Mutational analysis of a minibinder against a carboxymuconolactone decarboxylase family protein

The target was a carboxymuconolactone decarboxylase family protein from Actinomycetes. Its binding site was mostly helical, with flanking loops, and the starting design was a helical minibinder of 91 residues. All structures and binding outcomes described here came from computation, and none was measured.

Target sequence: MRSIVPGMPETGELNLRDGRLGEDLVEIGVVNVWSSLWAREGLSRRDRSLVTLGILMALGAEDELRSHVRIGLNNGLTRDEIAEVVYHASGYAGFPRAMAARKVAREALGE

Starting binder sequence: DKKKLLKALKKIKKAIKKLAKKGNKMSEKVMKLYLSVLDKLIKFSKSKKMQGLIFFADYIISSFPDSEDLEELAKLAIAAIKKIEKELKKQ

A model of the two together, with the target as the first chain:
Amino acid sequence: MRSIVPGMPETGELNLRDGRLGEDLVEIGVVNVWSSLWAREGLSRRDRSLVTLGILMALGAEDELRSHVRIGLNNGLTRDEIAEVVYHASGYAGFPRAMAARKVAREALGE
Amino acid sequence: DKKKLLKALKKIKKAIKKLAKKGNKMSEKVMKLYLSVLDKLIKFSKSKKMQGLIFFADYIISSFPDSEDLEELAKLAIAAIKKIEKELKKQ
């Protein structure tokens, strides 16, 4: 099936399968998350990282959070700005989630 | 600029292959090259397909330090970079 949006990948086009359980999830993620959401112009990569970090902190998704702290730096966030996301999360996701996020963020930064 | 980006991507792929065999972190020099190339690739990209591949590659590479299955992550990153190279050549 050809994409309606110019330059959007089609299902099966990327061929990123590895033969393991859930192998199609990788390509689903590239198409539906990375190409469809992260490539949107409405928010910068920086602002999208802020949103993503907040969601992952609230979910307690520590492995994804660890990777996204590093992605956030690559997208232009500073160490101090990541700390501010942790502080902000303490008010909306609760203190235990924020403390876990602080630990994960320190690990991602090599601190 | 196109030719320089392709050359840099080749160096990054070689570094990822070495990392997968030895289990070491990418050198500071390679990471500095990667970060400079990442920004340029995103700005140069004209398609959501290419951008999605770039973001996915960064996600995989950013997961390397925590991985116990580094060989498999390296294969995914290399596959994504090869597809990025293909898209870059089309532009």
């Amino acid at each position: 099936m050809r994409s309606i949006v110019p330059g959007m990948p089609e299902t099966g086009e990327l061929n990123l399968r590895d033969g393991r359980l859930g192998e199609d999830l990788v390509e689903i993620g590239v198409v539906n998350v990375w190409s469809s959401l992260w490539a949107r112009e409405g928010l910068s990569r920086r602002d999208r990282s802020l949103v993503t970090l907040g969601i992952l902190m609230a979910l307690g998704a520590e492995d994804e959070l660890r990777s996204h702290v590093r992605i956030g730096l690559n997208n232009g966030l500073t160490r101090d700005e990541i700390a501010e996301v942790v502080y902000h999360a303490s008010g909306y996701a609760g203190f235990p989630r924020a403390m876990a996020a602080r630990k994960v963020a320190r690990e991602a930064l090599g601190e | 600029d196109k030719k320089k980006l392709l050359k840099a991507l080749k160096k990054i792929k070689k570094a990822i292959k070495k990392l997968a065999k030895k289990g070491n972190k990418m050198s500071e020099k390679v990471m500095k090259l990667y970060l400079s190339v990442l920004d340029k690739l995103i700005k140069f990209s004209k398609s959501k397909k290419m951008q999605g591949l770039i973001f996915f590659a960064d996600y995989i590479i950013s997961s390397f330090p925590d991985s116990e299955d580094l060989e498999e992550l390296a294969k995914l990153a290399i596959a994504a970079i090869k597809k990025i190279e293909k898209e870059l050549k089309k532009q």

The target offered nonpolar side chains on its helices (V26, V30, W34, W38, A39, I71) and loops (M8, P9, L14, L16), alongside the polar residues R20, S35, R45, E64, R66, S67, R70 and N74. Helix 3 of the binder lay across this site, with helices 2 and 4 adding contacts. Each design was made from the current lead, initially the starting sequence, and compared with it.

1. The mutation S62->D replaced a serine in binder helix 3 that lay against target I71, hydrogen-bonded to N74 and made a backbone hydrogen bond to R70. Computed binding went down sharply. The binder could no longer be placed reliably on the target. A carboxylate is costly to strip of water, and it was probably ill suited to the space beside I71, even with R70 nearby.

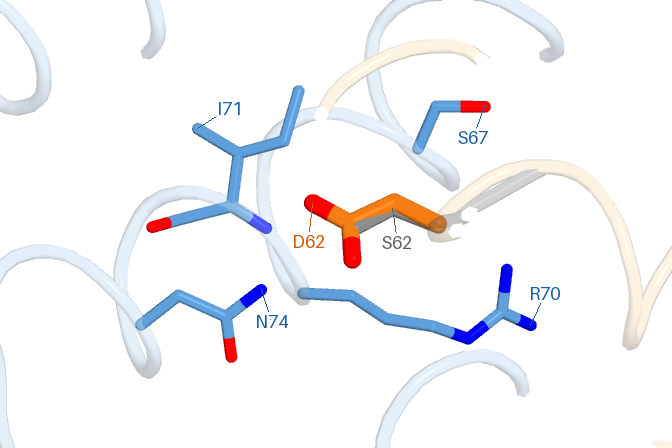
S62->D laid onto the earlier design's pose, with the old side chain in gray, the new one in orange and target S67, R70, I71 and N74 in blue. The close-ups each come from a single predicted structure, whose polar contacts are dashed; a bond that most other predictions lack is treated as absent in the text.

2. Binder Y59, in helix 3, rested against target W34, E64 and I71 and hydrogen-bonded to E64. The Y59->L design was a much poorer predicted binder, and no dependable model of its complex emerged. Leucine is hydrophobic but has neither the ring nor the hydroxyl of tyrosine, which suggested that one or both mattered here.

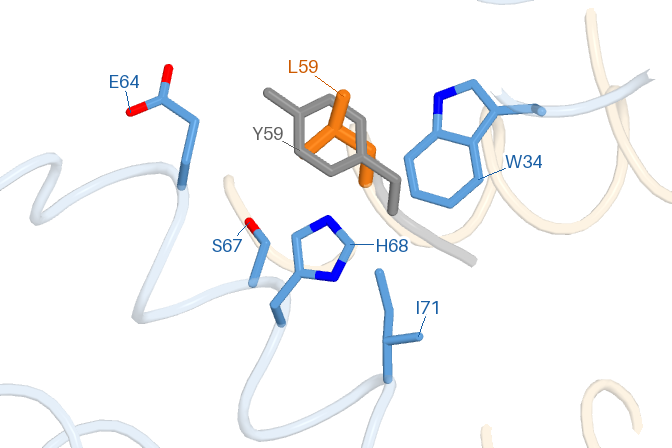
Y59->L with target W34, E64, S67, H68 and I71.

3. This design combined K48->I and L53->V in helix 3. The lysine touched target M8 and A39 and made a backbone hydrogen bond to S35, while the leucine only grazed L14 and V30. The pair was predicted to be strongly deleterious. I48 lay against S35 and A39 without the hydrogen bond or the M8 contact, V53 made no lasting contact, and binder K83 no longer packed against target L14. Shorter reach or the weaker helix preference of beta-branched residues may have contributed, but the mutations were not tested separately.

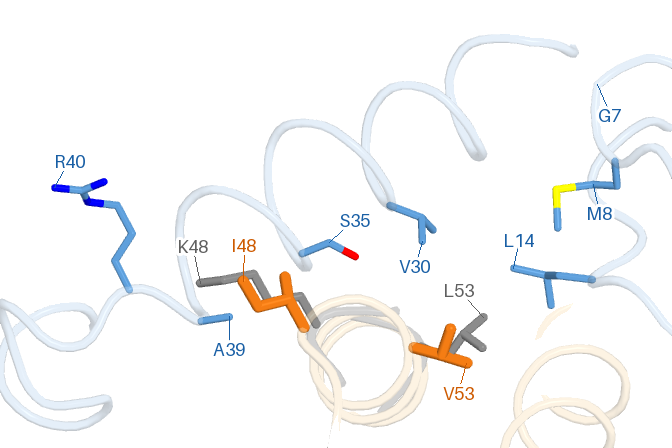
K48->I and L53->V with target G7, M8, L14, V30, S35, A39 and R40.

4. F55->P replaced a helix 3 phenylalanine nestled among target W34, W38, A39 and R45. The design was far inferior by the score, and its position on the target became uncertain. Proline removed the aromatic ring and a backbone hydrogen-bond donor, so it probably harmed both the packing and the helix.

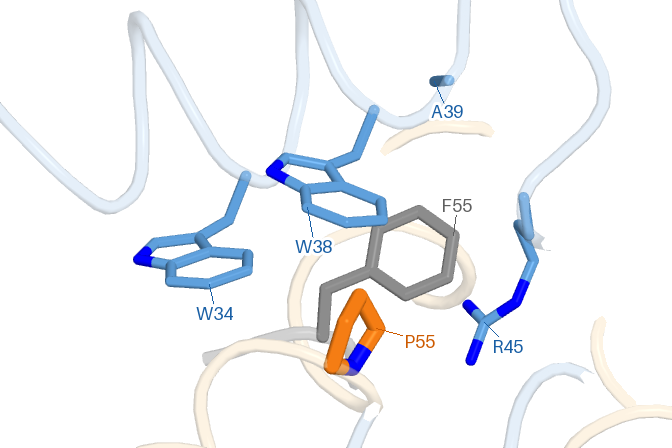
F55->P with target W34, W38, A39 and R45.

5. I42->M altered a helix 2 residue that leaned on target R45, and the accompanying D69->P altered a loop residue salt-bridged to target R20. Together they lowered computed binding greatly. The resulting complex was too uncertain for contacts to be read. The missing charge, a stiffened loop or altered packing at R45 could each have been responsible.

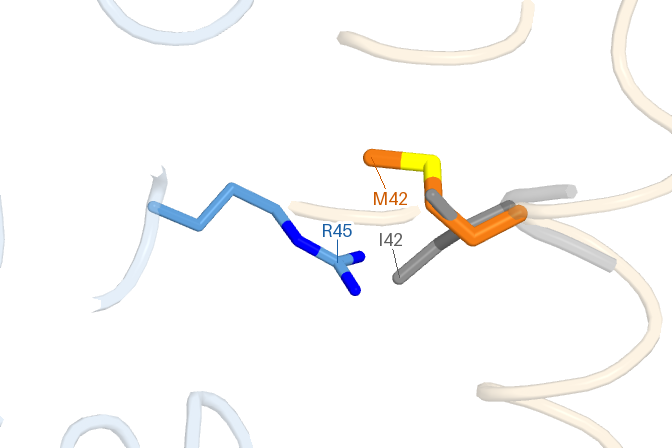
I42->M with target R45.

6. K48->N changed only the helix 3 lysine that contacted target M8 and A39 and shared a backbone hydrogen bond with S35. It gave a much poorer predicted binder. N48 retained just the A39 contact, while binder Q51 and F55 lost theirs with that residue. As in design 3, the M8 contact and the S35 hydrogen bond disappeared, suggesting that the long lysine helped to seat this end of the helix.

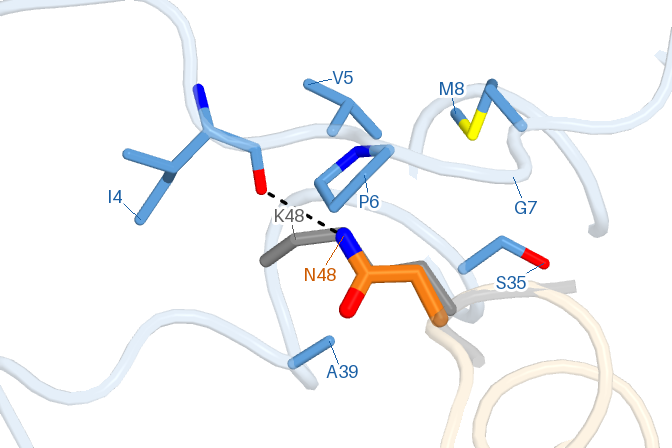
K48->N with target I4, V5, P6, G7, M8, S35 and A39.

7. In helix 4, binder K83 lay against target L14 and L16 and hydrogen-bonded to the L14 backbone. K83->L was predicted to be beneficial, and this design became the current lead. L83 touched L14, with no hydrogen bond. A nonpolar side chain probably suited this leucine-bearing loop better than a charged one, whose hydrogen bond may not have repaid the cost of shedding water.

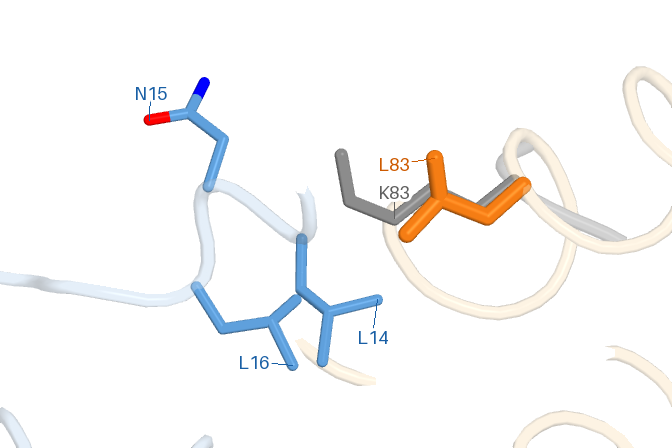
K83->L with target L14, N15 and L16.

8. L73->D replaced a helix 4 leucine that had no persistent contact with the target. Computed binding went up, and the mutation joined K83->L in the current lead. D73 made no persistent contact either, so the interface did not explain the gain. One possibility was an effect within the binder, since aspartate is often favorable near the start of a helix.

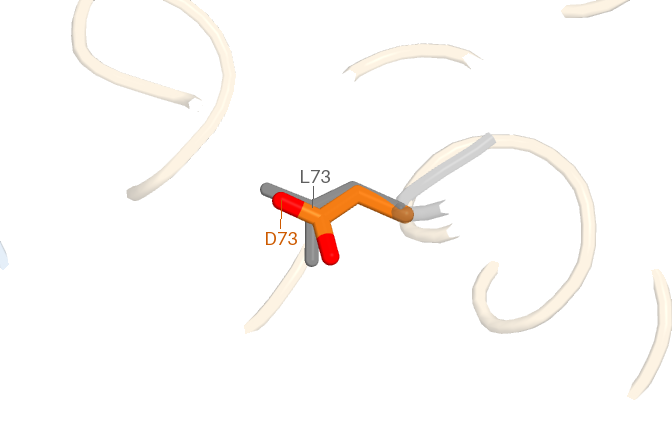
L73->D, with no target residue near enough to be drawn.

9. K49->L and S62->V were introduced together in helix 3. K49 touched target G7, M8 and P9, with a backbone hydrogen bond to G7 and a salt bridge to E13, while S62 in the current lead made only a backbone hydrogen bond to R70. The design was superior by the score, and both mutations were carried forward. L49 touched only P9, whereas V62 kept the hydrogen bond and fitted against S67, R70 and I71. Binder L53 and Y59 gained contacts with target V30 and S67, respectively, and binder D69 formed a salt bridge with R20. Binder K48 lost its M8 contact, and binder E87 no longer sat near the like-charged E13. A preference for a small nonpolar residue at position 62 would also fit design 1, but neither mutation could be credited alone.

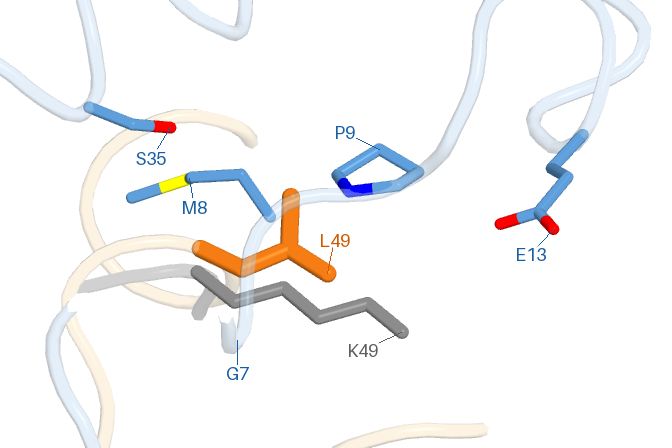
K49->L with target G7, M8, P9, E13 and S35.

10. F55->M put a flexible side chain in place of the helix 3 ring that contacted target W34, W38, A39 and R45. It was predicted to be roughly neutral, and the current lead kept F55. Methionine reached the same target residues. Elsewhere, binder K48 gained a hydrogen bond to the A39 backbone and binder D69 lost its salt bridge to R20. Taken with design 4, this suggested that the position needed helix-compatible hydrophobic bulk, which did not have to be aromatic.

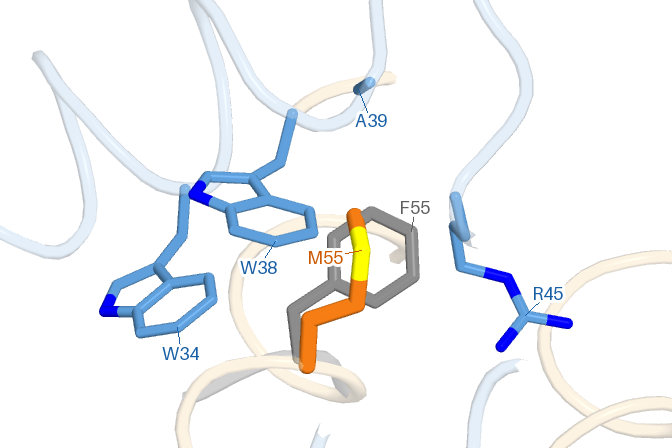
F55->M with target W34, W38, A39 and R45.

11. Binder Y59 now contacted target W34, E64, S67 and I71 and still hydrogen-bonded to E64. With Y59->P, computed binding fell steeply, and no reliable bound arrangement was found. Proline may have distorted helix 3, but helix-friendly leucine had also fared badly, so the loss of the tyrosine itself was the likely common cause.

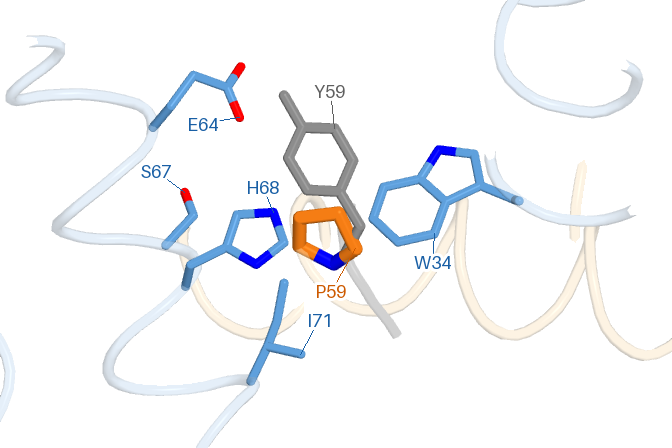
Y59->P with target W34, E64, S67, H68 and I71.

12. F56->V replaced the helix 3 phenylalanine covering target V26, V30 and W34. The result was a far poorer predicted binder. Valine kept V30 and W34 but did not reach V26. Binder F55 and D66 lost their packing against target A39 and R66, respectively, and the salt bridge to R20 passed from binder D69 to D73. The smaller side chain probably underfilled the hydrophobic patch and let the binder shift.

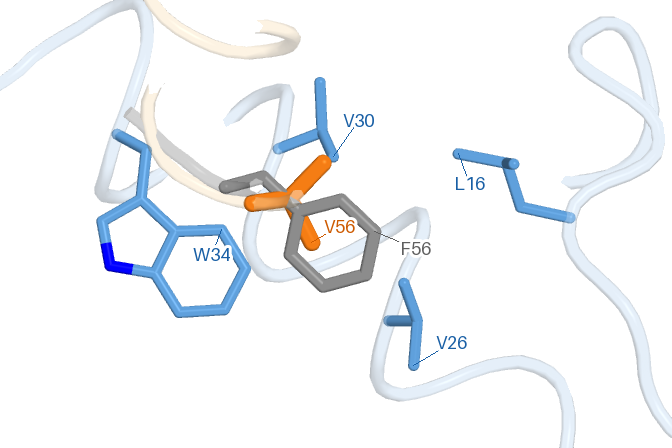
F56->V with target L16, V26, V30 and W34.

13. Binder L38, in helix 2, made only glancing contact with target R45 and N74. L38->K was predicted to be highly deleterious. K38 still brushed N74 and binder F56 gained a contact with L16, but binder D39 lost its salt bridge to R45, F55 its contact with A39, and D58 its hydrogen bond to N74. The leucine may have braced neighboring interface residues, and a positive charge near R45 may have added a penalty.

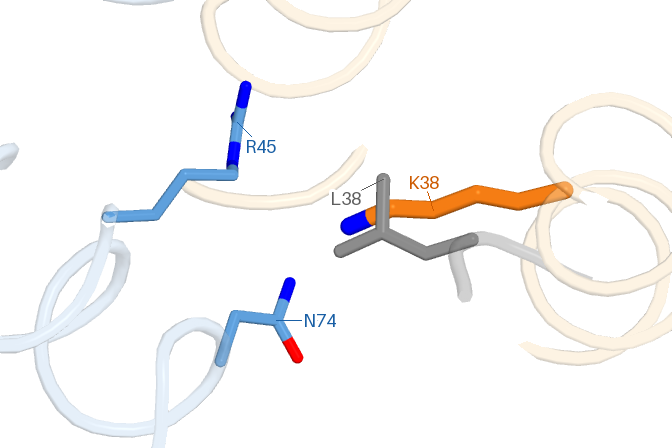
L38->K with target R45 and N74.

14. L38->M was paired with P65->L. The helix 2 leucine sat at the fringe of target R45 and N74, and the loop proline rested on target R70. This design was markedly inferior by the score. L65 still touched R70, but M38 had no stable target contact. Binder I42, D58 and D69 lost their respective interactions with target R45, N74 and R20. Both replacements of L38 thus coincided with loss of the hydrogen bond to N74, consistent with a bracing role, although a more flexible loop could also have explained this result.

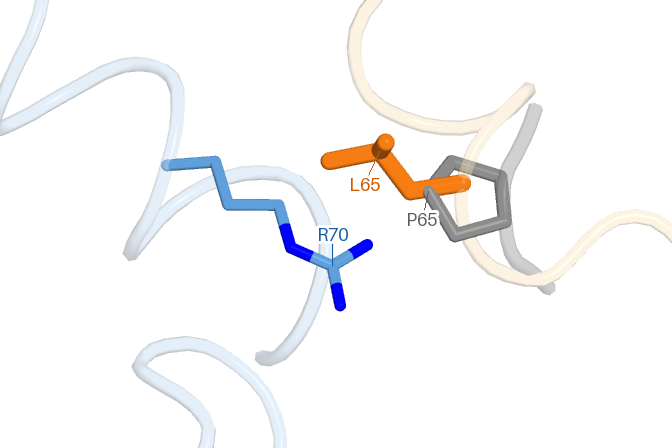
P65->L with target R70.

15. G52->H added a side chain in helix 3 where glycine lightly touched target W34 and S35. Computed binding dropped substantially, and the binder had no well-defined placement. The helix probably passed too close to the target here to accommodate an imidazole ring.

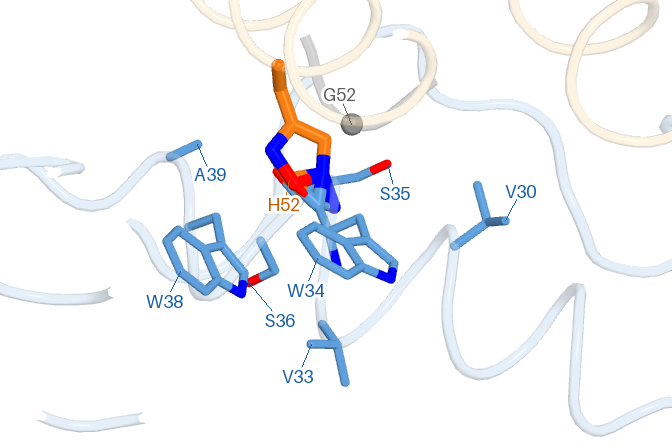
G52->H with target V30, V33, W34, S35, S36, W38 and A39.

16. D58->P and P65->D replaced a helix 3 aspartate hydrogen-bonded to target N74 and the loop proline lying against target R70. The combination was a much poorer predicted binder. P58 only skimmed I71, and D65 made no sustained contact. Binder M31 reached N74, but binder I42 lost R45, and Y59 and S63 lost their interactions with target S67. A proline within the main binding helix plausibly disturbed its register, though the loop mutation may have shared the blame.

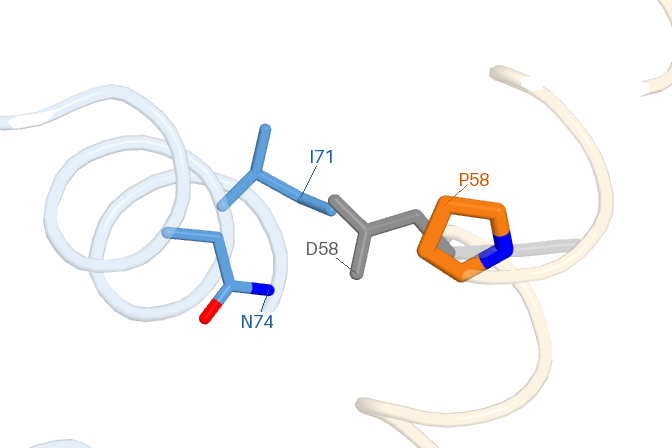
D58->P with target I71 and N74.

The best design overall was design 9, which carried K49->L, S62->V, L73->D and K83->L. It was a far better predicted binder than the starting design, and its interface was modelled with confidence.

Final binder sequence: DKKKLLKALKKIKKAIKKLAKKGNKMSEKVMKLYLSVLDKLIKFSKSKLMQGLIFFADYIIVSFPDSEDLEEDAKLAIAAIKLIEKELKKQ

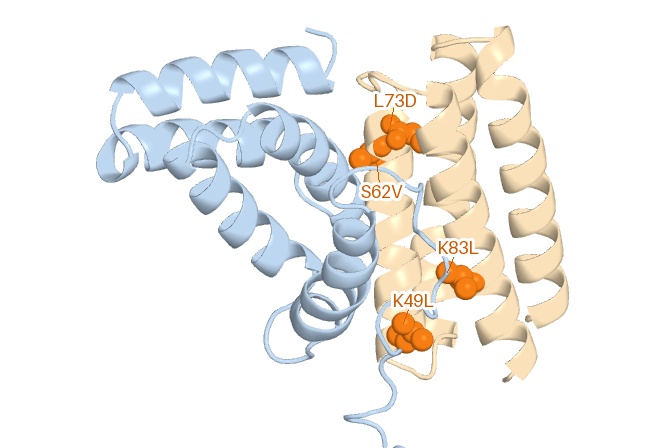
The final complex, with the target in pale blue, the binder in pale orange and the side chains that differ from the start as orange spheres.

The predictions favored an unbroken binder helix 3 with large side chains gathered around target W34: phenylalanine or methionine at 55, phenylalanine at 56 reaching V26, and tyrosine at 59 bonding to E64. They also favored glycine at 52, lysine at 48 and leucine at 38, beside the polar links from binder D39 to target R45 and from binder D58 to target N74. Toward the edges, they preferred leucine at 83 against the target's L14 loop, aspartate at 73 for reasons the contacts did not reveal, and leucine at 49 together with valine at 62. The changes they disfavored were proline within helix 3, bulk at 52, shorter side chains at 48, 56 or 59, aspartate at 62 and lysine at 38. Designs that altered binder I42, L53, P65 or D69 also fared poorly in the predictions, but those positions were changed only in combination with others.